Engineer: Which surface of this cyanobacterial toxin does the antibody Fv cover?
Target: MSRLKFANTARKDLQQIHDFISEDNEVAAERVIDSLESRCRTLVDMPHVGRKRDELAPGLRSVTQGNYVILYISTASGVFIVRVLHSKMDIENIPLFDS
Starting design: VH: QVQLVQSGAEVKKPGSSVKVSCKASGGTFTDSYVGWVRQAPGQGLEWVGSVDPNDGFTNYARKFQGRVTITADKSSNIAYMELTSLRFEDTAVYYCARSVIKYTADGIPYINEPGVVWGQGTTVTVSS VL: QSALTQPPSASGSPGQSVTISCTGTYNFTYLGRPVSWYQQHAGKVPKLMIFEVSKRPSGVPDRFSGSKSGNTASLTVSGLQAEDEADYYCSSSHVLILSWVFGGGTKLTVL

In silico complex, binder last:
């Protein structure tokens, strides 16, 4: 079983972040994606480090990396990354899970 | 050994659309991504987009977003690339290619053999 | 054009070694940001020669080798032969976002 898994919504968030930044700076876009991935990988070893966000969904937690908020769930099998959103977005009005 | 067989050459007018197919034979798209790469005459290889046949997840090169749609039908082992609003500069050979995905001991995916198998290419000519 | 930069051409005489560079915008890794290399003869489809920076697919001779240092990857062709005359592309791919980037290509001439 994978100990780190990304929802397709989170993968799409990463694609959109990359596309947005790369319009002006491909180097920065790639570095931001790498920093977000690295932050996600650290959660495997410390899955409870994130702020509890049960008001958004049961078991949801968040961490920040740069200008981004990573929303994830800690499970018995590992960590499930749900979304990666810009910190200025209104998270309460954004669909968090895939449909 | 998996082989990729693409649909035949196309001659199209500007503003029209083309849909190229890519069929896997001798195997399936299991644990694979399918990528589409084009090569204009005398030019290098240019990524168009890719699809994960397992769930249809896609990404497209920014240059093609809004004009390209890539799909895969896992049950038939056929992937498709459709390019709309064709321009003269879209004249190229379009290749599909299979990339092998593997997993670490901890279950983390990685691309093992990107573009290990290529289709024969489909020439698309955009001419008035 | 491309986030991966290659020299447009390279040359060598039979029996010599030639190294083709590929410089990215940041450091390569073996799994997260790997480098692959493709050979393409005129009029033919590309062929995977190196993956995961330095591994060879079955059937590729060991005179083709790959390496990296920081943000630069290298393809070395030793014991150069006439049939090695082709275009060579470096590439990097990303498993999460499905991106697949190619360098501009290097035309290798055997003198």
């Amino acid at each position: 079983m994978s100990r780190l898994k990304f929802a397709n919504t989170a993968r799409k968030d990463l694609q959109q972040i990359h596309d947005f930044i790369s319009e002006d700076n491909e180097v920065a876009a790639e570095r931001v994606i790498d920093s977000l991935e690295s932050r996600c990988r650290t959660l495997v070893d410390m899955p409870h480090v994130g702020r509890k966000r049960d008001e958004l969904a049961p078991g949801l937690r968040s961490v920040t990396q740069g200008n981004y908020v990573i929303l994830y769930i800690s499970t018995a099998s590992g960590v499930f990354i749900v979304r990666v959103l810009h910190s200025k977005m209104d998270i309460e009005n954004i669909p968090l899970f895939d449909s | 050994q998996v082989q990729l067989v693409q649909s035949g050459a196309e001659v199209k007018k500007p503003g029209s659309s083309v849909k190229v197919s890519c069929k896997a034979s001798g195997g399936t798209f299991t644990d694979s991504y399918v990528g589409w790469v084009r090569q204009a005459p005398g030019q290098g290889l240019e990524w168009v987009g890719s699809v994960d046949p397992n769930d249809g997840f896609t990404n497209y090169a920014r240059k093609f977003q809004g004009r390209v749609t890539i799909t895969a039908d896992k049950s038939s082992n056929i992937a498709y690339m459709e390019l709309t609003s064709l321009r003269f500069e879209d004249t190229a050979v379009y290749y599909c290619a299979r990339s092998v995905i593997k997993y670490t001991a901890d279950g983390i995916p990685y691309i093992n053999e990107p573009g290990v198998v290529w289709g024969q290419g489909t020439t698309v000519t955009v001419s008035s | 054009q491309s986030a991966l930069t290659q020299p447009p051409s390279a040359s060598g005489s039979p029996g010599q070694s030639v190294t083709i560079s590929c410089t990215g915008t940041y450091n390569f890794t073996y799994l997260g940001r790997p480098v692959s290399w493709y050979q393409q003869h005129a009029g033919k489809v590309p062929k995977l020669m190196i993956f995961e920076v330095s591994k060879r697919p079955s059937g590729v001779p060991d005179r083709f080798s790959g390496s990296k240092s920081g943000n630069t990857a290298s393809l070395t062709v030793s014991g150069l032969q006439a049939e090695d005359e082709a275009d060579y592309y470096c590439s990097s791919s990303h498993v999460l976002i499905l991106s697949w980037v190619f360098g501009g290509g290097t035309k290798l001439t055997v003198l």

Analyst: Mainly two helices and the N-terminal strand, including target Leu4, Phe6, Arg11, Leu14 and the acidic Glu30, Asp34 and Glu37. Numbering is sequential along each chain. Nothing here has been made or tested; structures and outcomes are predictions.

Engineer: Heavy-chain Asp106 bonds backbone to backbone with target Arg3. Light-chain Tyr26 lies against target Glu30 and Asp34, while light-chain Arg33 bonds to Glu30's backbone and pairs with Asp34. Does heavy-chain Asp106Leu + light-chain Tyr26Trp + light-chain Arg33His strengthen binding?

Analyst: No, predicted binding gets far weaker. Leucine only grazes the target, tryptophan keeps just Glu30, and histidine hydrogen-bonds to Asp34. Losing the salt bridge may contribute, but no change is isolated.

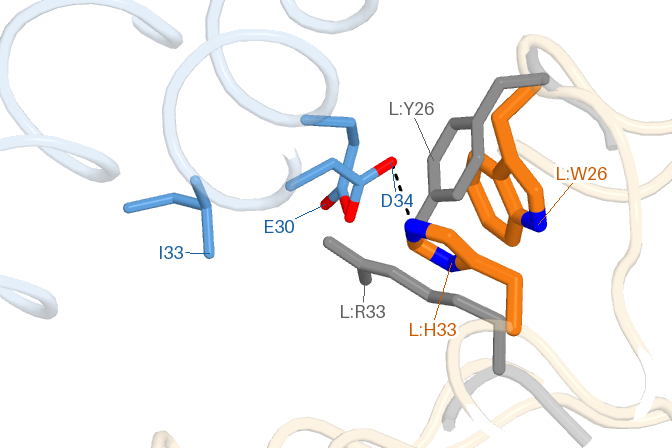
Light-chain Arg33His and Tyr26Trp by target Glu30, Ile33 and Asp34, with old side chains gray, new ones orange and target residues blue. Dashes in these pictures mark polar contacts in a single prediction; a bond that most other predictions lack is treated as absent in the text.

Engineer: Does light-chain Arg33Lys alone, replacing those Glu30 and Asp34 contacts, sacrifice strength?

Analyst: No, predicted strength improves, making this the incumbent. Lysine pairs with target Glu30, heavy-chain Asp106 with target Arg41, and heavy-chain Ile108 meets target Leu4. The gain may come from the whole interface resettling.

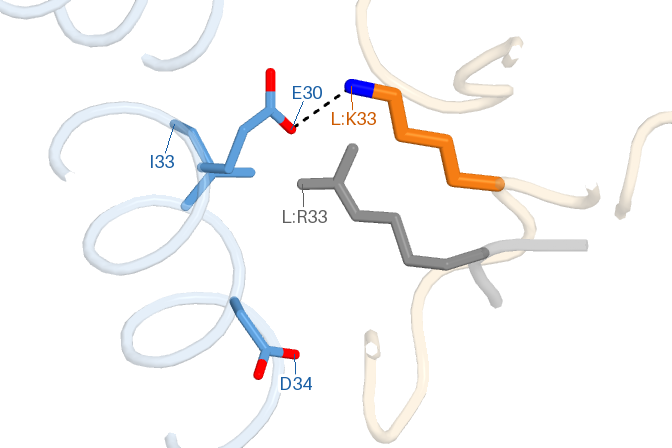
Light-chain Arg33Lys by target Glu30, Ile33 and Asp34.

Engineer: Light-chain Ile97 rests on target Leu14, Gln15 and His18, its backbone bonding to Gln15. Can you tell me whether Ile97Thr improves affinity?

Analyst: No, predicted affinity drops sharply, and the complex cannot be placed reliably. Threonine is probably too small and polar to cover Leu14.

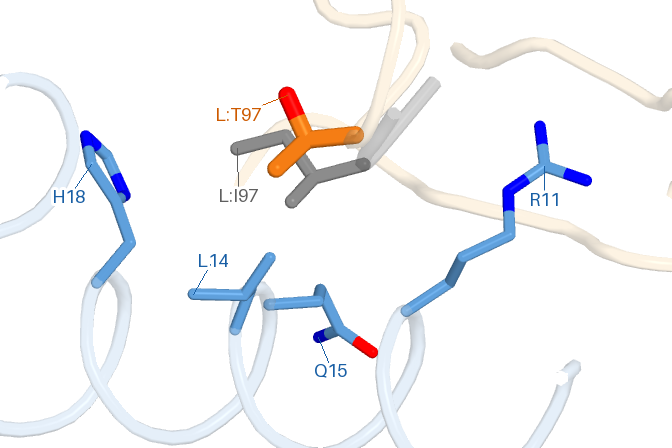
Light-chain Ile97Thr by target Arg11, Leu14, Gln15 and His18.

Engineer: Light-chain Lys33 pairs with target Glu30. Does Lys33Pro strengthen binding?

Analyst: No, modelled binding stays about the same, so lysine remains. Proline makes no lasting contact, suggesting that salt bridge is dispensable.

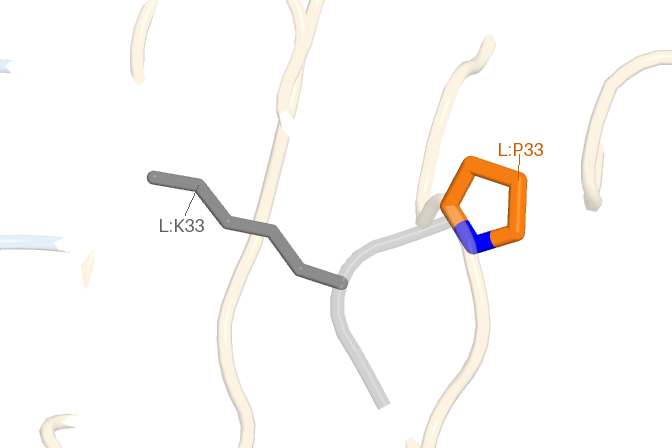
Light-chain Lys33Pro, with the old binder laid onto the new pose and no target residue close enough to draw.

Engineer: Light-chain Leu31 has no consistent target contact. Does Leu31Pro sacrifice strength?

Analyst: Yes, predicted strength falls. Proline makes none either, but heavy-chain contacts rearrange. It may reshape its loop and shift the docking.

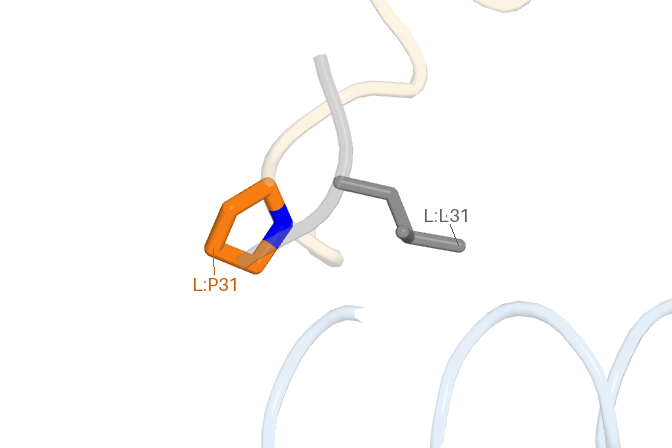
Light-chain Leu31Pro, with the old binder overlaid on the new pose and no target residue near enough to show.

Engineer: Light-chain Tyr26 lies against target Glu30, Arg31 and Asp34. Does Tyr26Phe improve affinity?

Analyst: No, predicted affinity drops. Phenylalanine loses those contacts, perhaps because a large, wholly nonpolar ring suits this charged surface poorly.

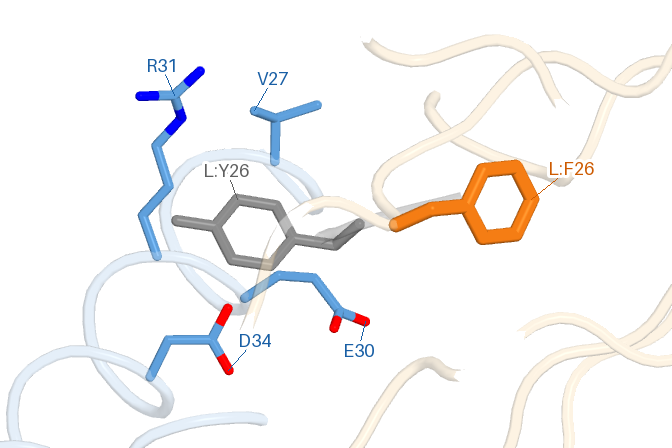
Light-chain Tyr26Phe by target Val27, Glu30, Arg31 and Asp34.

Engineer: Beside that tyrosine, light-chain Phe28 touches target Glu30 and Asp34, while light-chain Val95's backbone bonds to target Arg11. Does light-chain Tyr26Gln + Phe28Leu + Val95Ala strengthen binding?

Analyst: No, computed binding gets weaker. Glutamine moves to target Val27, leucine only brushes Asp34, and alanine keeps the backbone bond. Reduced helix coverage could explain it, though the changes cannot be separated.

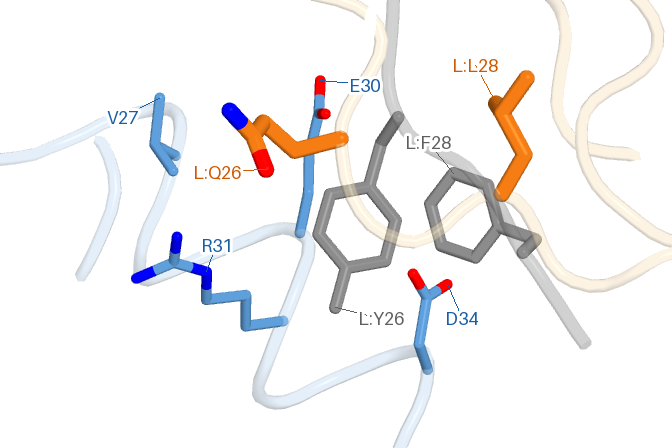
Light-chain Tyr26Gln and Phe28Leu by target Val27, Glu30, Arg31 and Asp34.

Engineer: Light-chain Leu96 sits against target Phe6 and Glu37, its backbone bonding to target Arg11. Does Leu96Tyr sacrifice strength?

Analyst: No, predicted strength improves, and this becomes the incumbent. Tyrosine keeps the same partners, while heavy-chain Asp52 and Asp55 engage Arg11. The larger ring plausibly fills the space beside Phe6 better.

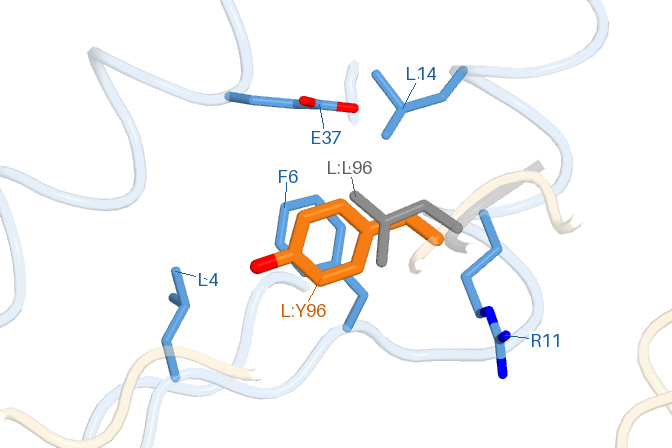
Light-chain Leu96Tyr by target Leu4, Phe6, Arg11, Leu14 and Glu37.

Engineer: Light-chain Ser99 makes no regular target contact. Would you say Ser99Arg improves affinity?

Analyst: No, predicted affinity is steady, and the incumbent stays. Arginine reaches target His18 and pairs with Glu26 and Glu30, but shedding water from those charges may cancel the benefit.

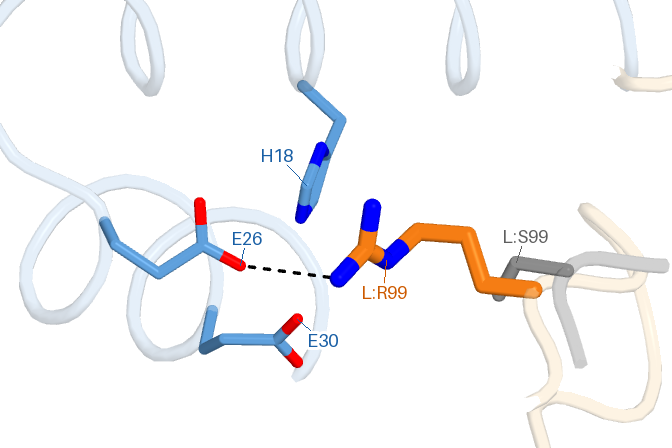
Light-chain Ser99Arg by target His18, Glu26 and Glu30.

Engineer: Heavy-chain Asp106 now only grazes target Ser2 and Val44. Does Asp106Ser strengthen binding?

Analyst: No, computed binding stays about the same, so aspartate remains. Serine grazes the same residues, suggesting the charge contributes little here.

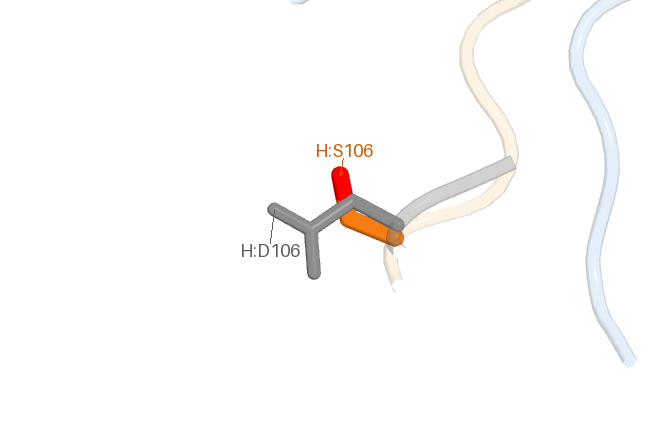
Heavy-chain Asp106Ser, with no target residue close enough to draw.

Engineer: Heavy-chain Tyr33 lightly touches target Arg11. Does Tyr33Leu sacrifice strength?

Analyst: Yes, predicted strength is sacrificed. Leucine loses the contact. Tyrosine's ring and hydroxyl probably help enclose the arginine.

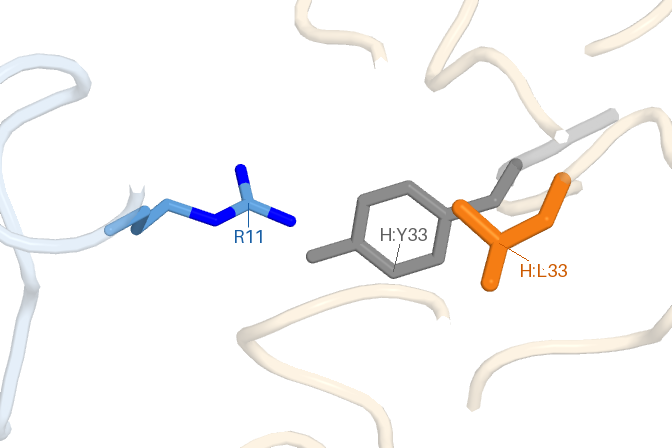
Heavy-chain Tyr33Leu by target Arg11.

Engineer: That tyrosine borders target Arg11, light-chain Tyr96 meets target Phe6 and Glu37, and light-chain Ile97 covers target Leu14, Gln15 and Ile33. Does heavy-chain Tyr33Arg + light-chain Tyr96Phe + light-chain Ile97Tyr improve affinity?

Analyst: No, predicted affinity drops steeply. The new arginine puts positive charge beside Arg11, phenylalanine keeps its partners, and tyrosine 97 trades Leu14 for target His18. Repulsion and poorer packing are both plausible, but neither is isolated.

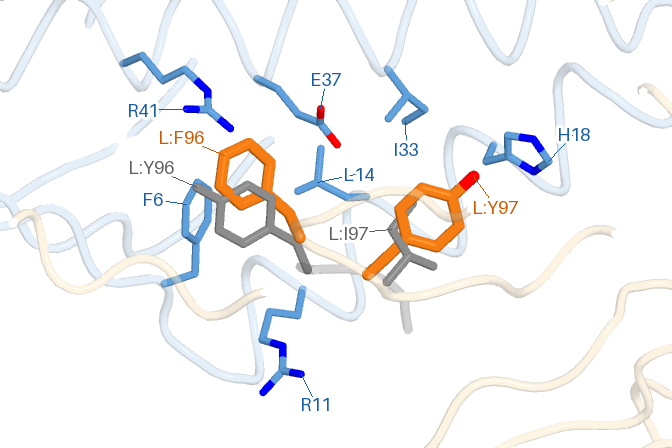
Light-chain Tyr96Phe and Ile97Tyr by target Phe6, Arg11, Leu14, His18, Ile33, Glu37 and Arg41.

Engineer: Heavy-chain Pro109 rests on target Leu4, light-chain Tyr26 now also hydrogen-bonds to target Asp34, and light-chain Val95 brushes target Arg11. Does heavy-chain Pro109Phe + light-chain Tyr26Asn + light-chain Val95Trp strengthen binding?

Analyst: No, predicted binding gets far weaker, with no trustworthy arrangement of the complex. The added rings might crowd the interface, but there are no dependable contacts to confirm that.

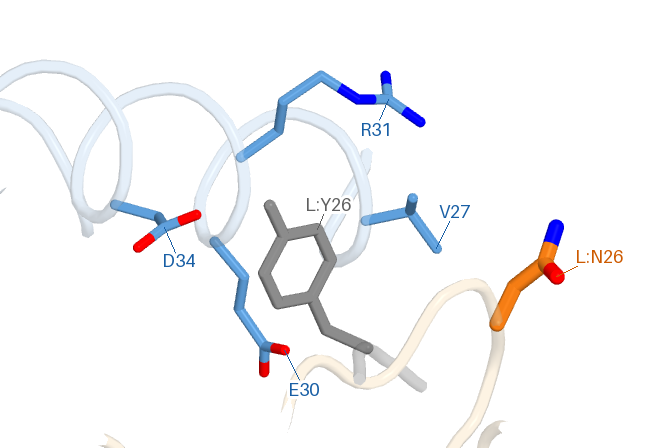
Light-chain Tyr26Asn, laid onto the earlier design's pose, by target Val27, Glu30, Arg31 and Asp34.

Engineer: Does light-chain Tyr26Ala, replacing the ring against target Glu30, Arg31 and Asp34, sacrifice strength?

Analyst: No, predicted strength is preserved, and the incumbent stays. Alanine loses those contacts, so they seem optional here. Contacts don't explain why phenylalanine fares worse, though that comparison involves an earlier incumbent.

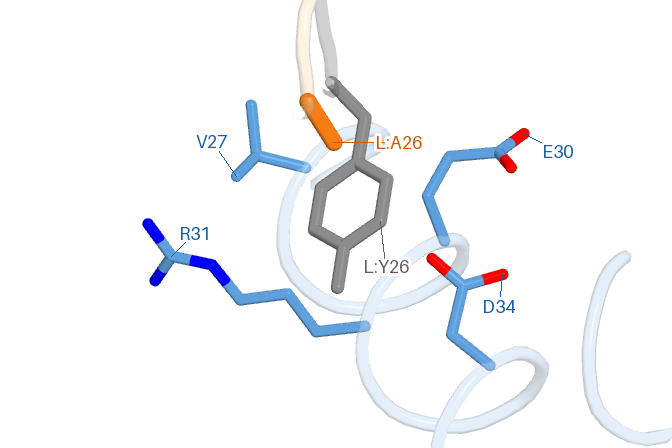
Light-chain Tyr26Ala by target Val27, Glu30, Arg31 and Asp34.

Engineer: Heavy-chain Ile108 nestles against target Leu4 and Arg41. Can you say whether Ile108Thr improves affinity?

Analyst: No, predicted affinity drops sharply. Threonine only skims Leu4, and heavy-chain Tyr103 loses target Arg3. Nonpolar bulk here probably anchors the loop to the strand.

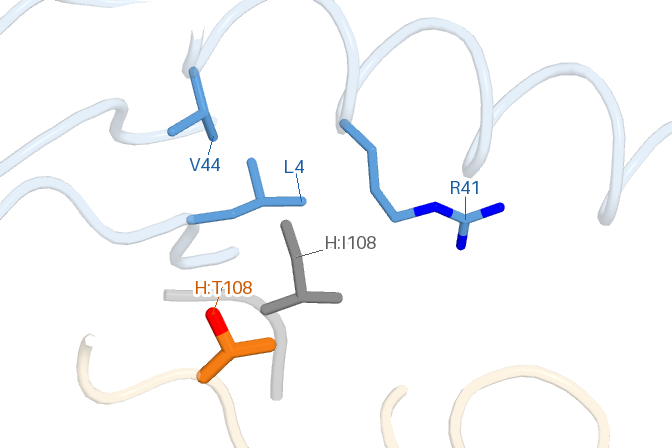
Heavy-chain Ile108Thr by target Leu4, Arg41 and Val44.

Engineer: Heavy-chain Asp55 bonds to target Asn8 and pairs with target Arg11, light-chain Thr29 has no stable contact, and light-chain Ile97 covers target Leu14, Gln15 and Ile33. Does heavy-chain Asp55Ser + light-chain Thr29Ser + light-chain Ile97Leu strengthen binding?

Analyst: Yes, it strengthens predicted binding and becomes the incumbent. Serine 55 hydrogen-bonds to Asn8 and Arg11, serine 29 stays clear, and leucine keeps Leu14 and Gln15. Heavy-chain Asn59 gains a bond to Gln15. Polar and nonpolar matches both survive, but no single change can take credit.

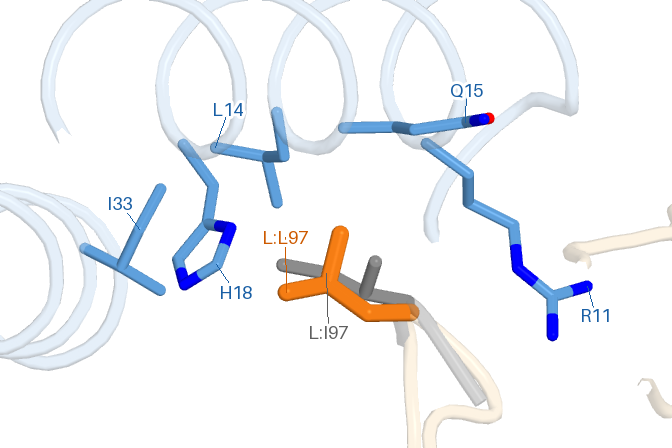
Light-chain Ile97Leu by target Arg11, Leu14, Gln15, His18 and Ile33.

Engineer: Heavy-chain Phe57 lies across target Asn8, Arg11 and Lys12, heavy-chain Tyr103 touches target Arg3, and heavy-chain Ala105 brushes target Met1. Does heavy-chain Phe57Met + Tyr103Phe + Ala105Pro sacrifice strength?

Analyst: Yes, much predicted strength is lost. Methionine trades Asn8 for target Gln15, phenylalanine keeps Arg3, and proline makes no lasting contact. Losing the flat ring or stiffening the loop could be responsible.

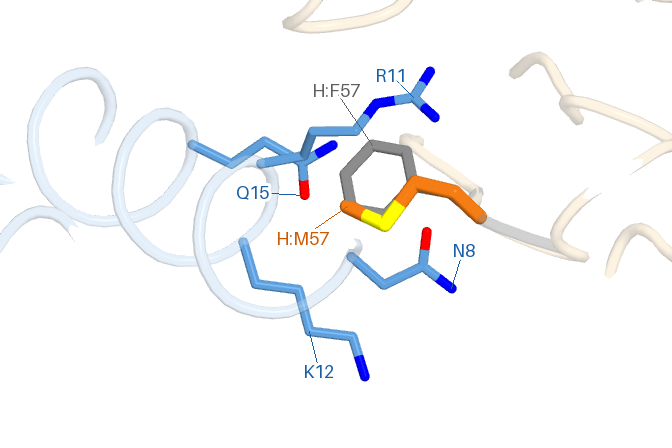
Heavy-chain Phe57Met by target Asn8, Arg11, Lys12 and Gln15.

Engineer: Which candidate is best overall?

Analyst: The one carrying heavy-chain Asp55Ser and light-chain Thr29Ser + Arg33Lys + Leu96Tyr + Ile97Leu. Its predicted binding is far better than the starting design's, with a confidently modelled interface.
Final design: VH: QVQLVQSGAEVKKPGSSVKVSCKASGGTFTDSYVGWVRQAPGQGLEWVGSVDPNSGFTNYARKFQGRVTITADKSSNIAYMELTSLRFEDTAVYYCARSVIKYTADGIPYINEPGVVWGQGTTVTVSS VL: QSALTQPPSASGSPGQSVTISCTGTYNFSYLGKPVSWYQQHAGKVPKLMIFEVSKRPSGVPDRFSGSKSGNTASLTVSGLQAEDEADYYCSSSHVYLLSWVFGGGTKLTVL

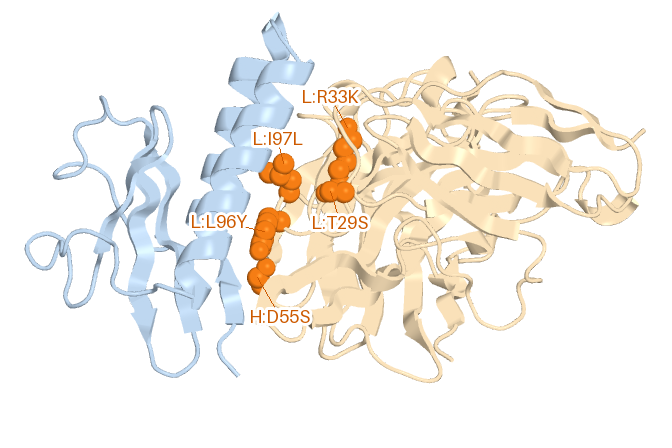
The final complex, with the target pale blue, the binder pale orange and side chains differing from the start as orange spheres.

Engineer: What does this target want from a binder?

Analyst: The predictions favor nonpolar bulk at heavy-chain 108 against target Leu4, tyrosine at light-chain 96 beside target Phe6, and leucine or isoleucine at light-chain 97 over target Leu14. They favor surrounding target Arg11 with heavy-chain Tyr33, Asp52, Ser55 and Phe57, although the last three are never varied alone. Light-chain 33 does better with lysine than arginine, yet salt bridges to the acidic helix seem to add little by themselves. The predictions argue against threonine at heavy-chain 108 or light-chain 97, leucine at heavy-chain 33, phenylalanine at light-chain 26, proline at light-chain 31 and, less certainly, positive charge beside Arg11.